Side-chain edits in a minibinder against an AhpD family protein

The binder covered a mostly helical surface of its target, an alkylhydroperoxidase AhpD family core domain-containing protein from Gammaproteobacteria. This surface comprised a hydrophobic patch, charged and polar residues near the N-terminus, and part of the C-terminal tail. All structures and effects on binding described here were predicted by computation, and none was measured.

Target sequence: MSTTYASTIPHLELSDLNDNLPGVQDALREMGKAVTDTGFDKQLIELVKVRVSQINGCAYCAQLHLNIARQLGVSQARLDLLAVWRETSRRYSRRERVALGWAEALTDLAHRSIAADVYTDATEEFTETELMALTVAIANINAWNRICGPLHFSPPEPTS

Starting binder sequence: QTPEEELEEIIEELAELLQSEDGKEEALRIIKERAKSVTDKDLKDKFYYLLMVVDFIDGGNPENAKRLLSIVRSQ

This is the structural model for those sequences.
Amino acid sequence: MSTTYASTIPHLELSDLNDNLPGVQDALREMGKAVTDTGFDKQLIELVKVRVSQINGCAYCAQLHLNIARQLGVSQARLDLLAVWRETSRRYSRRERVALGWAEALTDLAHRSIAADVYTDATEEFTETELMALTVAIANINAWNRICGPLHFSPPEPTS
Amino acid sequence: QTPEEELEEIIEELAELLQSEDGKEEALRIIKERAKSVTDKDLKDKFYYLLMVVDFIDGGNPENAKRLLSIVRSQ
Repeated sequence: MSTTYASTIPHLELSDLNDNLPGVQDALREMGKAVTDTGFDKQLIELVKVRVSQINGCAYCAQLHLNIARQLGVSQARLDLLAVWRETSRRYSRRERVALGWAEALTDLAHRSIAADVYTDATEEFTETELMALTVAIANINAWNRICGPLHFSPPEPTS
Repeated sequence: QTPEEELEEIIEELAELLQSEDGKEEALRIIKERAKSVTDKDLKDKFYYLLMVVDFIDGGNPENAKRLLSIVRSQ
């Protein structure tokens, strides 16, 4: 397989984002703070952020949120099989499965509408405030993924 | 002073500030100031990464701060 892609493509980094467009990281962090301030389950949010980052192919975001999820106490078993969560549904609560389904549907909006049962499940499982927080968190990680992934930000090192 | 020593110094200062609920805003201010002034690109990237991590730290919870700041030390 060719190595030309990795060795010849310029990489940008988080410092380049801040140097060129000061304030963007802060704006996206404030969006995340609004979610956190609702008291939404932090472990579930990180699980969702890892899953969305896998779908969008953002190595920086996937590793960042894996590091955070581990320190927040998300078990290795739940993280290792996250990409195939539908096949291993017994490892996830109904609440987690509904959130993951919602995250996947919102991440693919360009190609499909939200199925009525996906929306109904989300409204049954989450209060209005919780669903809004979850939805904003998904939008937030999608924005980060579109910056950090395509611009090839170097992923942080994994933590144990 | 090496970049690693500079980073560790700031992490220790942040751990102290984050022992109180009121210290988080000051911690964030310090990180942003240091990130703007640092010329070493790797260290600058680590300060901006630290900014991402501090959002997950609850002021007044030393164990939470210790666990999450360790993410930055491993970089």

The 75-residue binder made most of its contacts through helix 3, assisted by helices 2 and 4. Each variant was built from, and compared with, the best design so far. Residues belong to the binder unless identified as the target's.

(1) Asp45Gly/Tyr48Trp/Met52Phe was predicted to be strongly deleterious. Of these helix 3 residues, Trp48 kept the tyrosine's contacts and Phe52 stayed against target Leu64 and Trp144. Glycine, however, gave up the aspartate's hydrogen bonds to target Ser15, and Lys41 also lost its bond to that serine. These losses and glycine's poor helix propensity were plausible causes, although no edit was isolated.

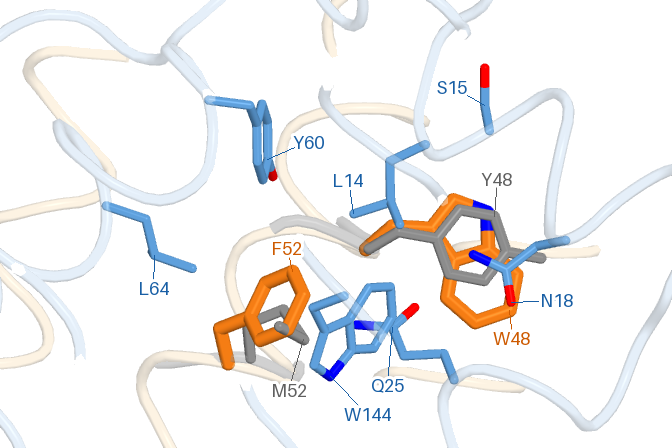
Met52Phe and Tyr48Trp, with old side chains in gray, new ones in orange, and target residues, including Leu14, Ser15 and Trp144, in blue. Each close-up shows one of several predicted models, with close polar atoms joined by dashes; the description keeps to bonds found in a majority of the models.

(2) Tyr48Thr ranked far lower than the starting design. The tyrosine had rested against target Leu14, Ser15 and Asn18, with a backbone hydrogen bond to target Gln25. The variant could not be placed reliably, suggesting that a small, branched side chain could not replace the ring.

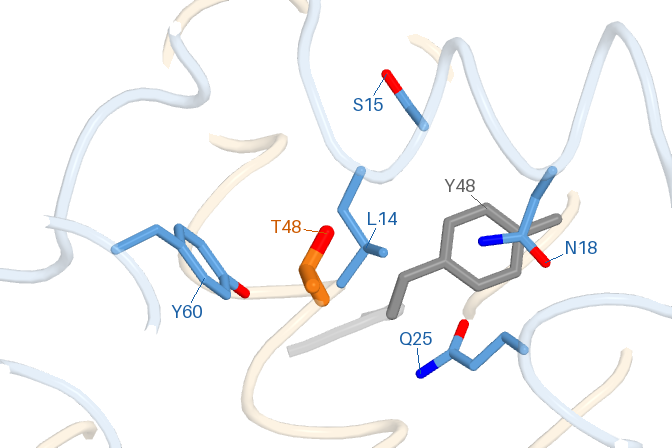
Tyr48Thr overlaid on the earlier pose, with target Leu14, Ser15, Asn18 and Gln25.

(3) Met52Phe/Val53Ile/Asn64Ser was predicted to be neutral and was not retained. Phe52 kept target Leu64 and Trp144 as partners while exchanging target Gln25 and Arg29 for Leu14 and Tyr60. Neither Ile53 nor Ser64 engaged the target steadily. The hydrophobic patch thus appeared to accept a ring without evident gain.

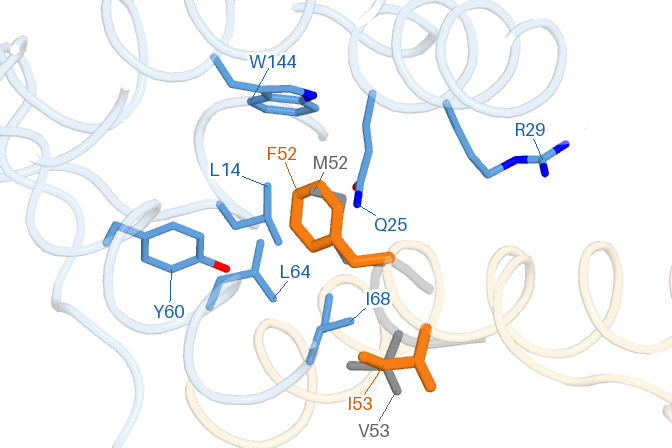
Met52Phe and Val53Ile, with target Leu14, Tyr60, Leu64 and Trp144.

(4) Ser74Gln was computed to be favorable and became the best design so far. At the end of helix 4, serine had only grazed the target's tail. The longer glutamine lay against target Thr159 and hydrogen-bonded to the backbone of target Ser160, so its added reach probably explained the gain.

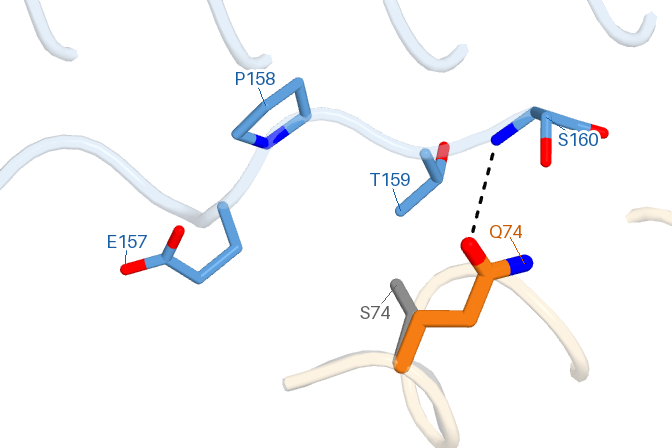
Ser74Gln beside target Glu157, Pro158, Thr159 and Ser160.

(5) For Gln75Glu, the predicted effect was strongly negative. The terminal glutamine had contacted target Pro156 and hydrogen-bonded to the backbone of target Glu157. Glutamate made no lasting contact, and Gln74 also released the tail. Replacing an amide, which can donate hydrogen bonds, with a negative charge near an acidic residue was the likely cause.

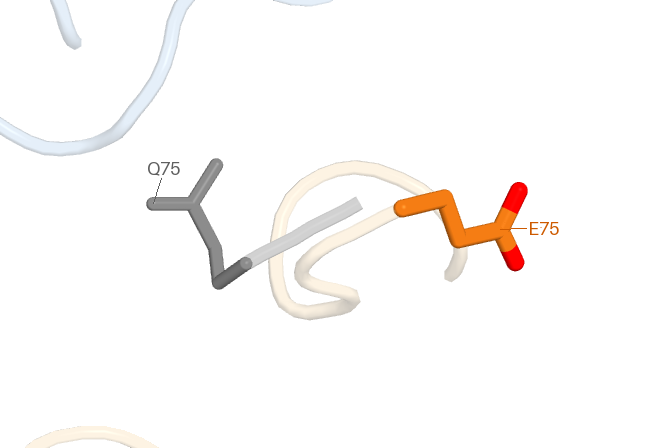
Gln75Glu, with the old binder overlaid on the new pose and no target residue near enough to draw.

(6) Leu28Tyr/Met52Phe/Leu68Phe ranked higher and was carried forward together with Gln74. On helix 2, where leucine had scarcely reached target Arg29, Tyr28 lay against it and hydrogen-bonded to target Asp26. Nearby, Glu25 gained salt bridges to target Arg29 and Lys33. Phe52 sat among target Leu14, Leu64 and Trp144, while Phe68 on helix 4 extended its contact from target Gln71 to Leu72. Any of the new rings may have contributed, although Met52Phe had also belonged to neutral variant 3.

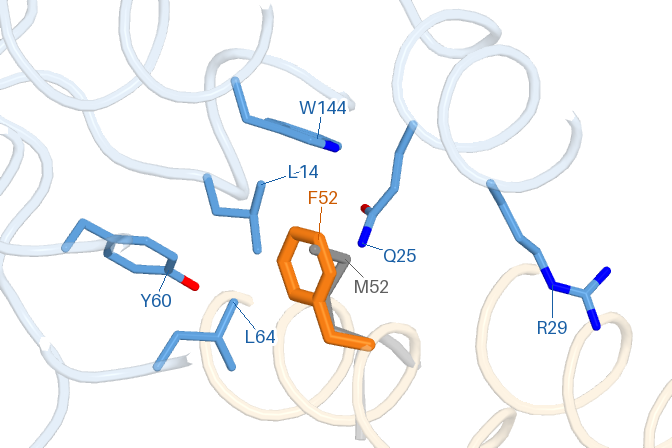
Met52Phe among target Leu14, Tyr60, Leu64 and Trp144.

(7) Asp45Asn/Val53Ile/Phe56Glu ranked about level with variant 6 and was set aside. Asn45 preserved the hydrogen bonds to target Ser15 while removing a negative charge near target Glu13, and Ile53 reached target Ile68. Glu56 lost the ring's contact with target Leu72 and brought like charge close to target Glu46. Gains and losses may have cancelled.

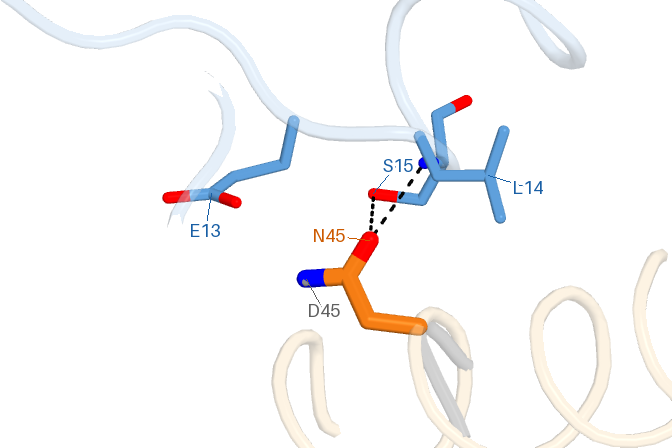
Asp45Asn beside target Glu13, Leu14 and Ser15.

(8) Gln19Ala/Asp45Asn/Lys66Glu was predicted to be neutral and was not kept. Positions 19 and 66 had no stable target contact before or after. Asn45 again bonded to target Ser15, although Lys41 ceased to. Relieving the repulsion from target Glu13 brought no apparent net benefit.

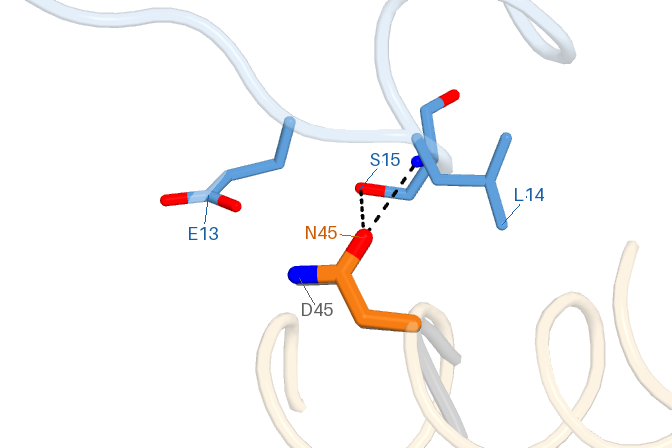
Asp45Asn with target residues Glu13 to Ser15.

(9) Lys41Asn/Tyr48Val/Phe52Leu was computed to be highly unfavorable. The edits removed a lysine that had formed a salt bridge with target Asp16, along with the rings adjoining target Leu14. No dependable complex was obtained, so new contacts could not be assessed. By analogy with variant 2, losing Tyr48 alone might have sufficed.

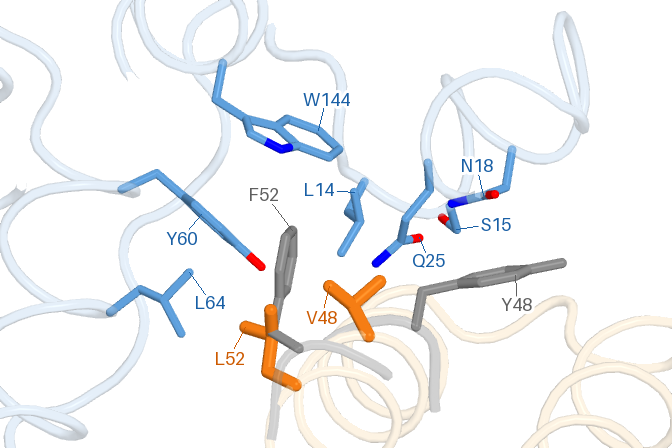
Tyr48Val and Phe52Leu overlaid on the earlier pose, with target Leu14, Asn18, Leu64 and Trp144.

(10) Arg67Met/Ile71Val/Gln74Asp ranked lower. On helix 4, Met67 gained contact with target Gln71, but the smaller Val71 left target Asn67, Ile68 and Gln71 for Thr159. Asp74 lost the glutamine's hold on the tail and only brushed the acidic target Glu157. Either loss could have outweighed the new contact.

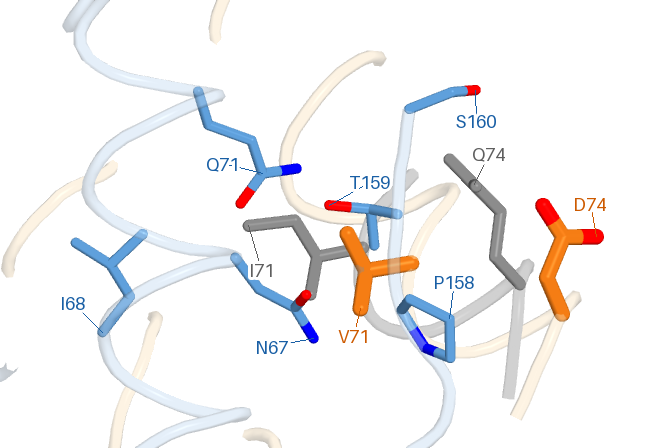
Ile71Val and Gln74Asp, with target Asn67, Ile68, Gln71, Thr159 and Ser160.

(11) Val53Ile alone left the ranking essentially unchanged and was not adopted. Unlike valine, Ile53 reached target Ile68, but Ile71 lost contact with that same residue, suggesting that packing had merely been redistributed.

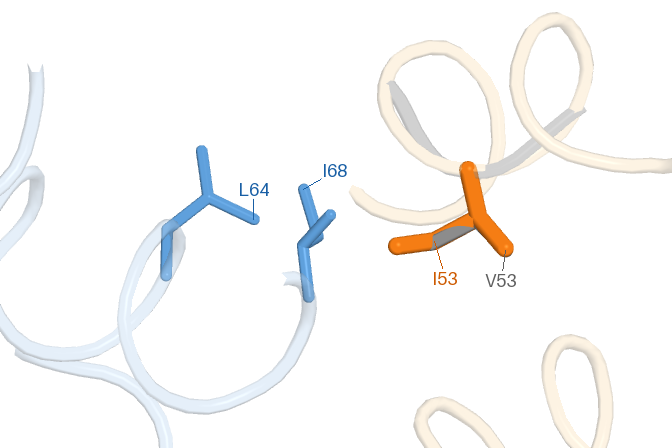
Val53Ile near target Leu64 and Ile68.

(12) The predicted effect of Glu25Arg/Asp45Gly/Phe56His was negative. Charge reversal at position 25 replaced the salt bridges to target Arg29 and Lys33 with a cluster of positive charges. Gly45 lacked the hydrogen bonds to target Ser15, and His56 retained target Ile68 but lost Glu46 and Leu72. Each edit was a plausible contributor.

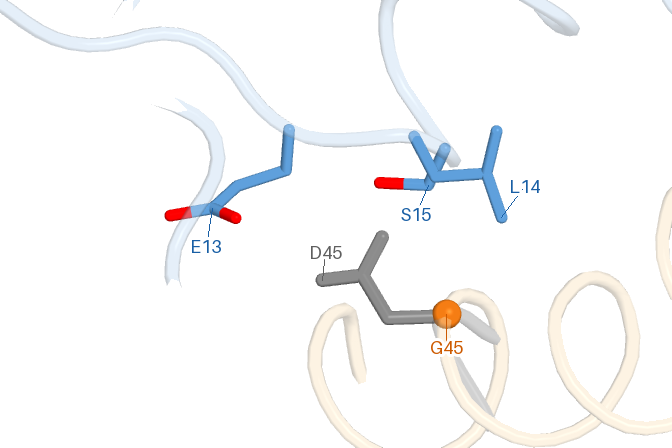
Asp45Gly beside target Glu13, Leu14 and Ser15.

(13) Lys24Arg/Phe52Tyr/Arg67Lys ranked far lower. Positions 24 and 67 had little contact in either form. Tyr52 moved away from target Leu14 and Trp144 and hydrogen-bonded to target His65, while Glu25 lost its salt bridges and Tyr28 its hydrogen bond. The added hydroxyl may have drawn the ring out of its hydrophobic seat.

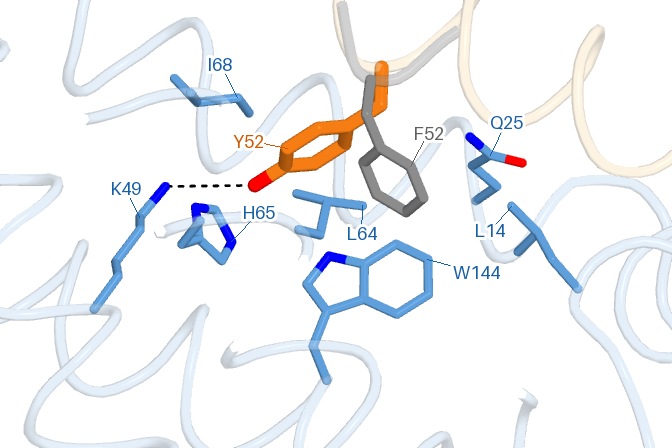
Phe52Tyr with target Leu14, Leu64, His65, Ile68 and Trp144.

(14) Gln19Ala/Ser37Ala/Phe56Glu was predicted to be deleterious. Of these positions only 56 touched the target steadily, and glutamate there again lost target Leu72 and approached the like-charged target Glu46. The same edit had been tolerated in variant 7, so its companions there may have compensated, or the alanines here may have carried a cost unseen in the contacts.

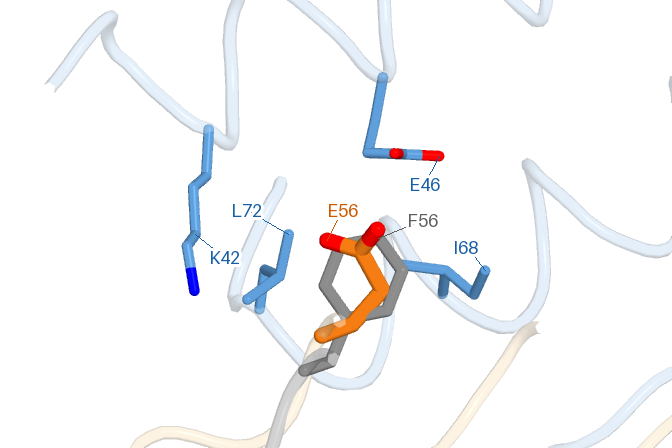
Phe56Glu among target Lys42, Glu46, Ile68 and Leu72.

(15) Glu25Gln/Asp55Glu/Ile71Ser was computed to be unfavorable. Glu55 preserved the salt bridge to target Arg29, whereas Gln25 offered that arginine only a hydrogen bond and lost target Lys33. Ser71 left the target helix bearing Ile68, and Gln74 lost its bond to target Ser160. Weaker charge pairing and reduced hydrophobic packing were both possible explanations.

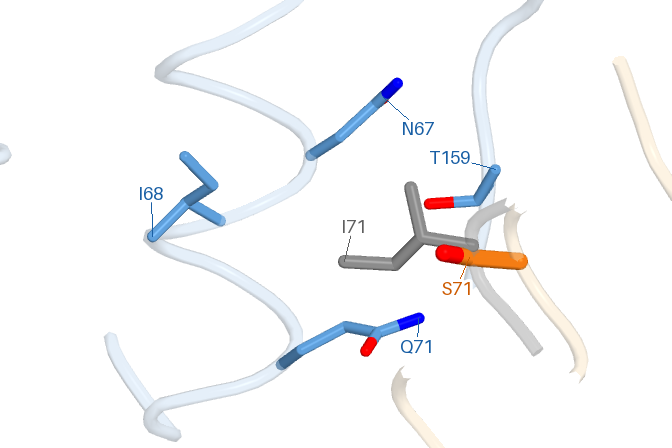
Ile71Ser with target Asn67, Ile68, Gln71 and Thr159.

(16) Phe52Gln/Arg67Val/Ile71Leu had a strongly negative predicted effect. The polar Gln52 abandoned the hydrophobic patch for target Arg29, and Val67 took over the former partners of Ile71, while Leu71 made only marginal contact. The binder shifted, and Glu25 and Tyr28 lost their polar interactions. Loss of a nonpolar anchor at position 52 may have allowed this movement.

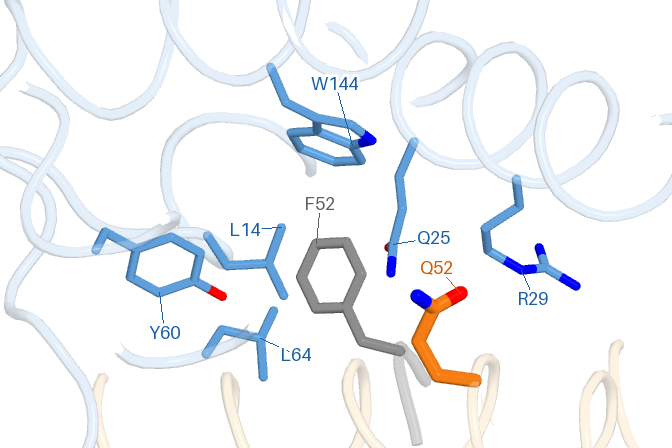
Phe52Gln with target Leu14, Arg29, Leu64 and Trp144.

(17) Phe52Tyr/Phe56Tyr/Ile71Leu ranked much lower. Tyr52 again bonded to target His65 and lost target Leu14, while Tyr56 bonded to target Lys49 and lost target Leu72. Leu71 left the target helix for the tail, and Tyr49 lost its bond to target Asn67. The new hydrogen bonds apparently did not repay the disturbed packing.

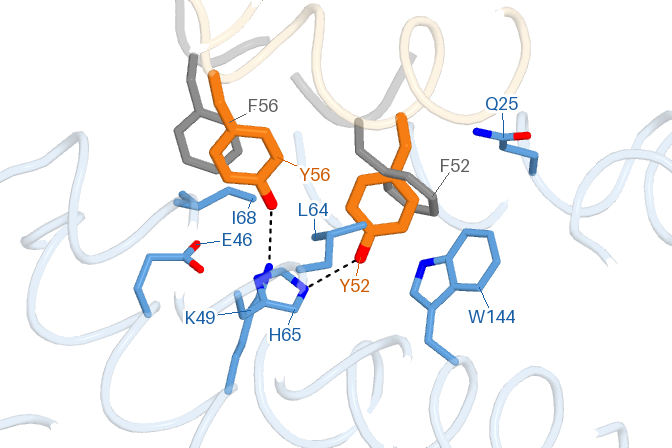
Phe52Tyr and Phe56Tyr, with target Lys49, Leu64, His65, Ile68 and Trp144.

The best design overall was variant 6, which carried Leu28Tyr/Met52Phe/Leu68Phe/Ser74Gln. It ranked far higher than the starting design, and its interface was predicted with confidence.

Final binder sequence: QTPEEELEEIIEELAELLQSEDGKEEAYRIIKERAKSVTDKDLKDKFYYLLFVVDFIDGGNPENAKRFLSIVRQQ

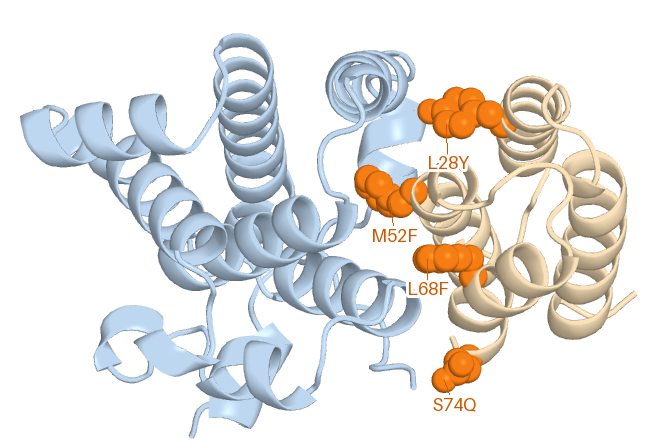
The final complex, with the target in pale blue, the binder in pale orange, and side chains that differ from the start as orange spheres.

Against this target, the predictions favored an aromatic core on helix 3. This meant a large ring at position 48 against target Leu14, Ser15 and Asn18, and a nonpolar residue such as phenylalanine at 52 against target Leu64 and Trp144. Phe56, Phe68 and Ile71 covered the target helix from Asn67 to Leu72, although the evidence for these came from combined edits and was mixed at 56.

Around that core, they favored complementary polar groups: Glu25, Tyr28 and Asp55 around target Arg29, aspartate or asparagine at 45 for target Ser15, and glutamines at 74 and 75 for the backbone of the tail. Single edits argued strongly against threonine at 48 and glutamate at 75. Combined edits also suggested avoiding glycine at 45, tyrosine or glutamine at 52, positive charge at 25, aspartate at 74, and even conservative replacement of Ile71.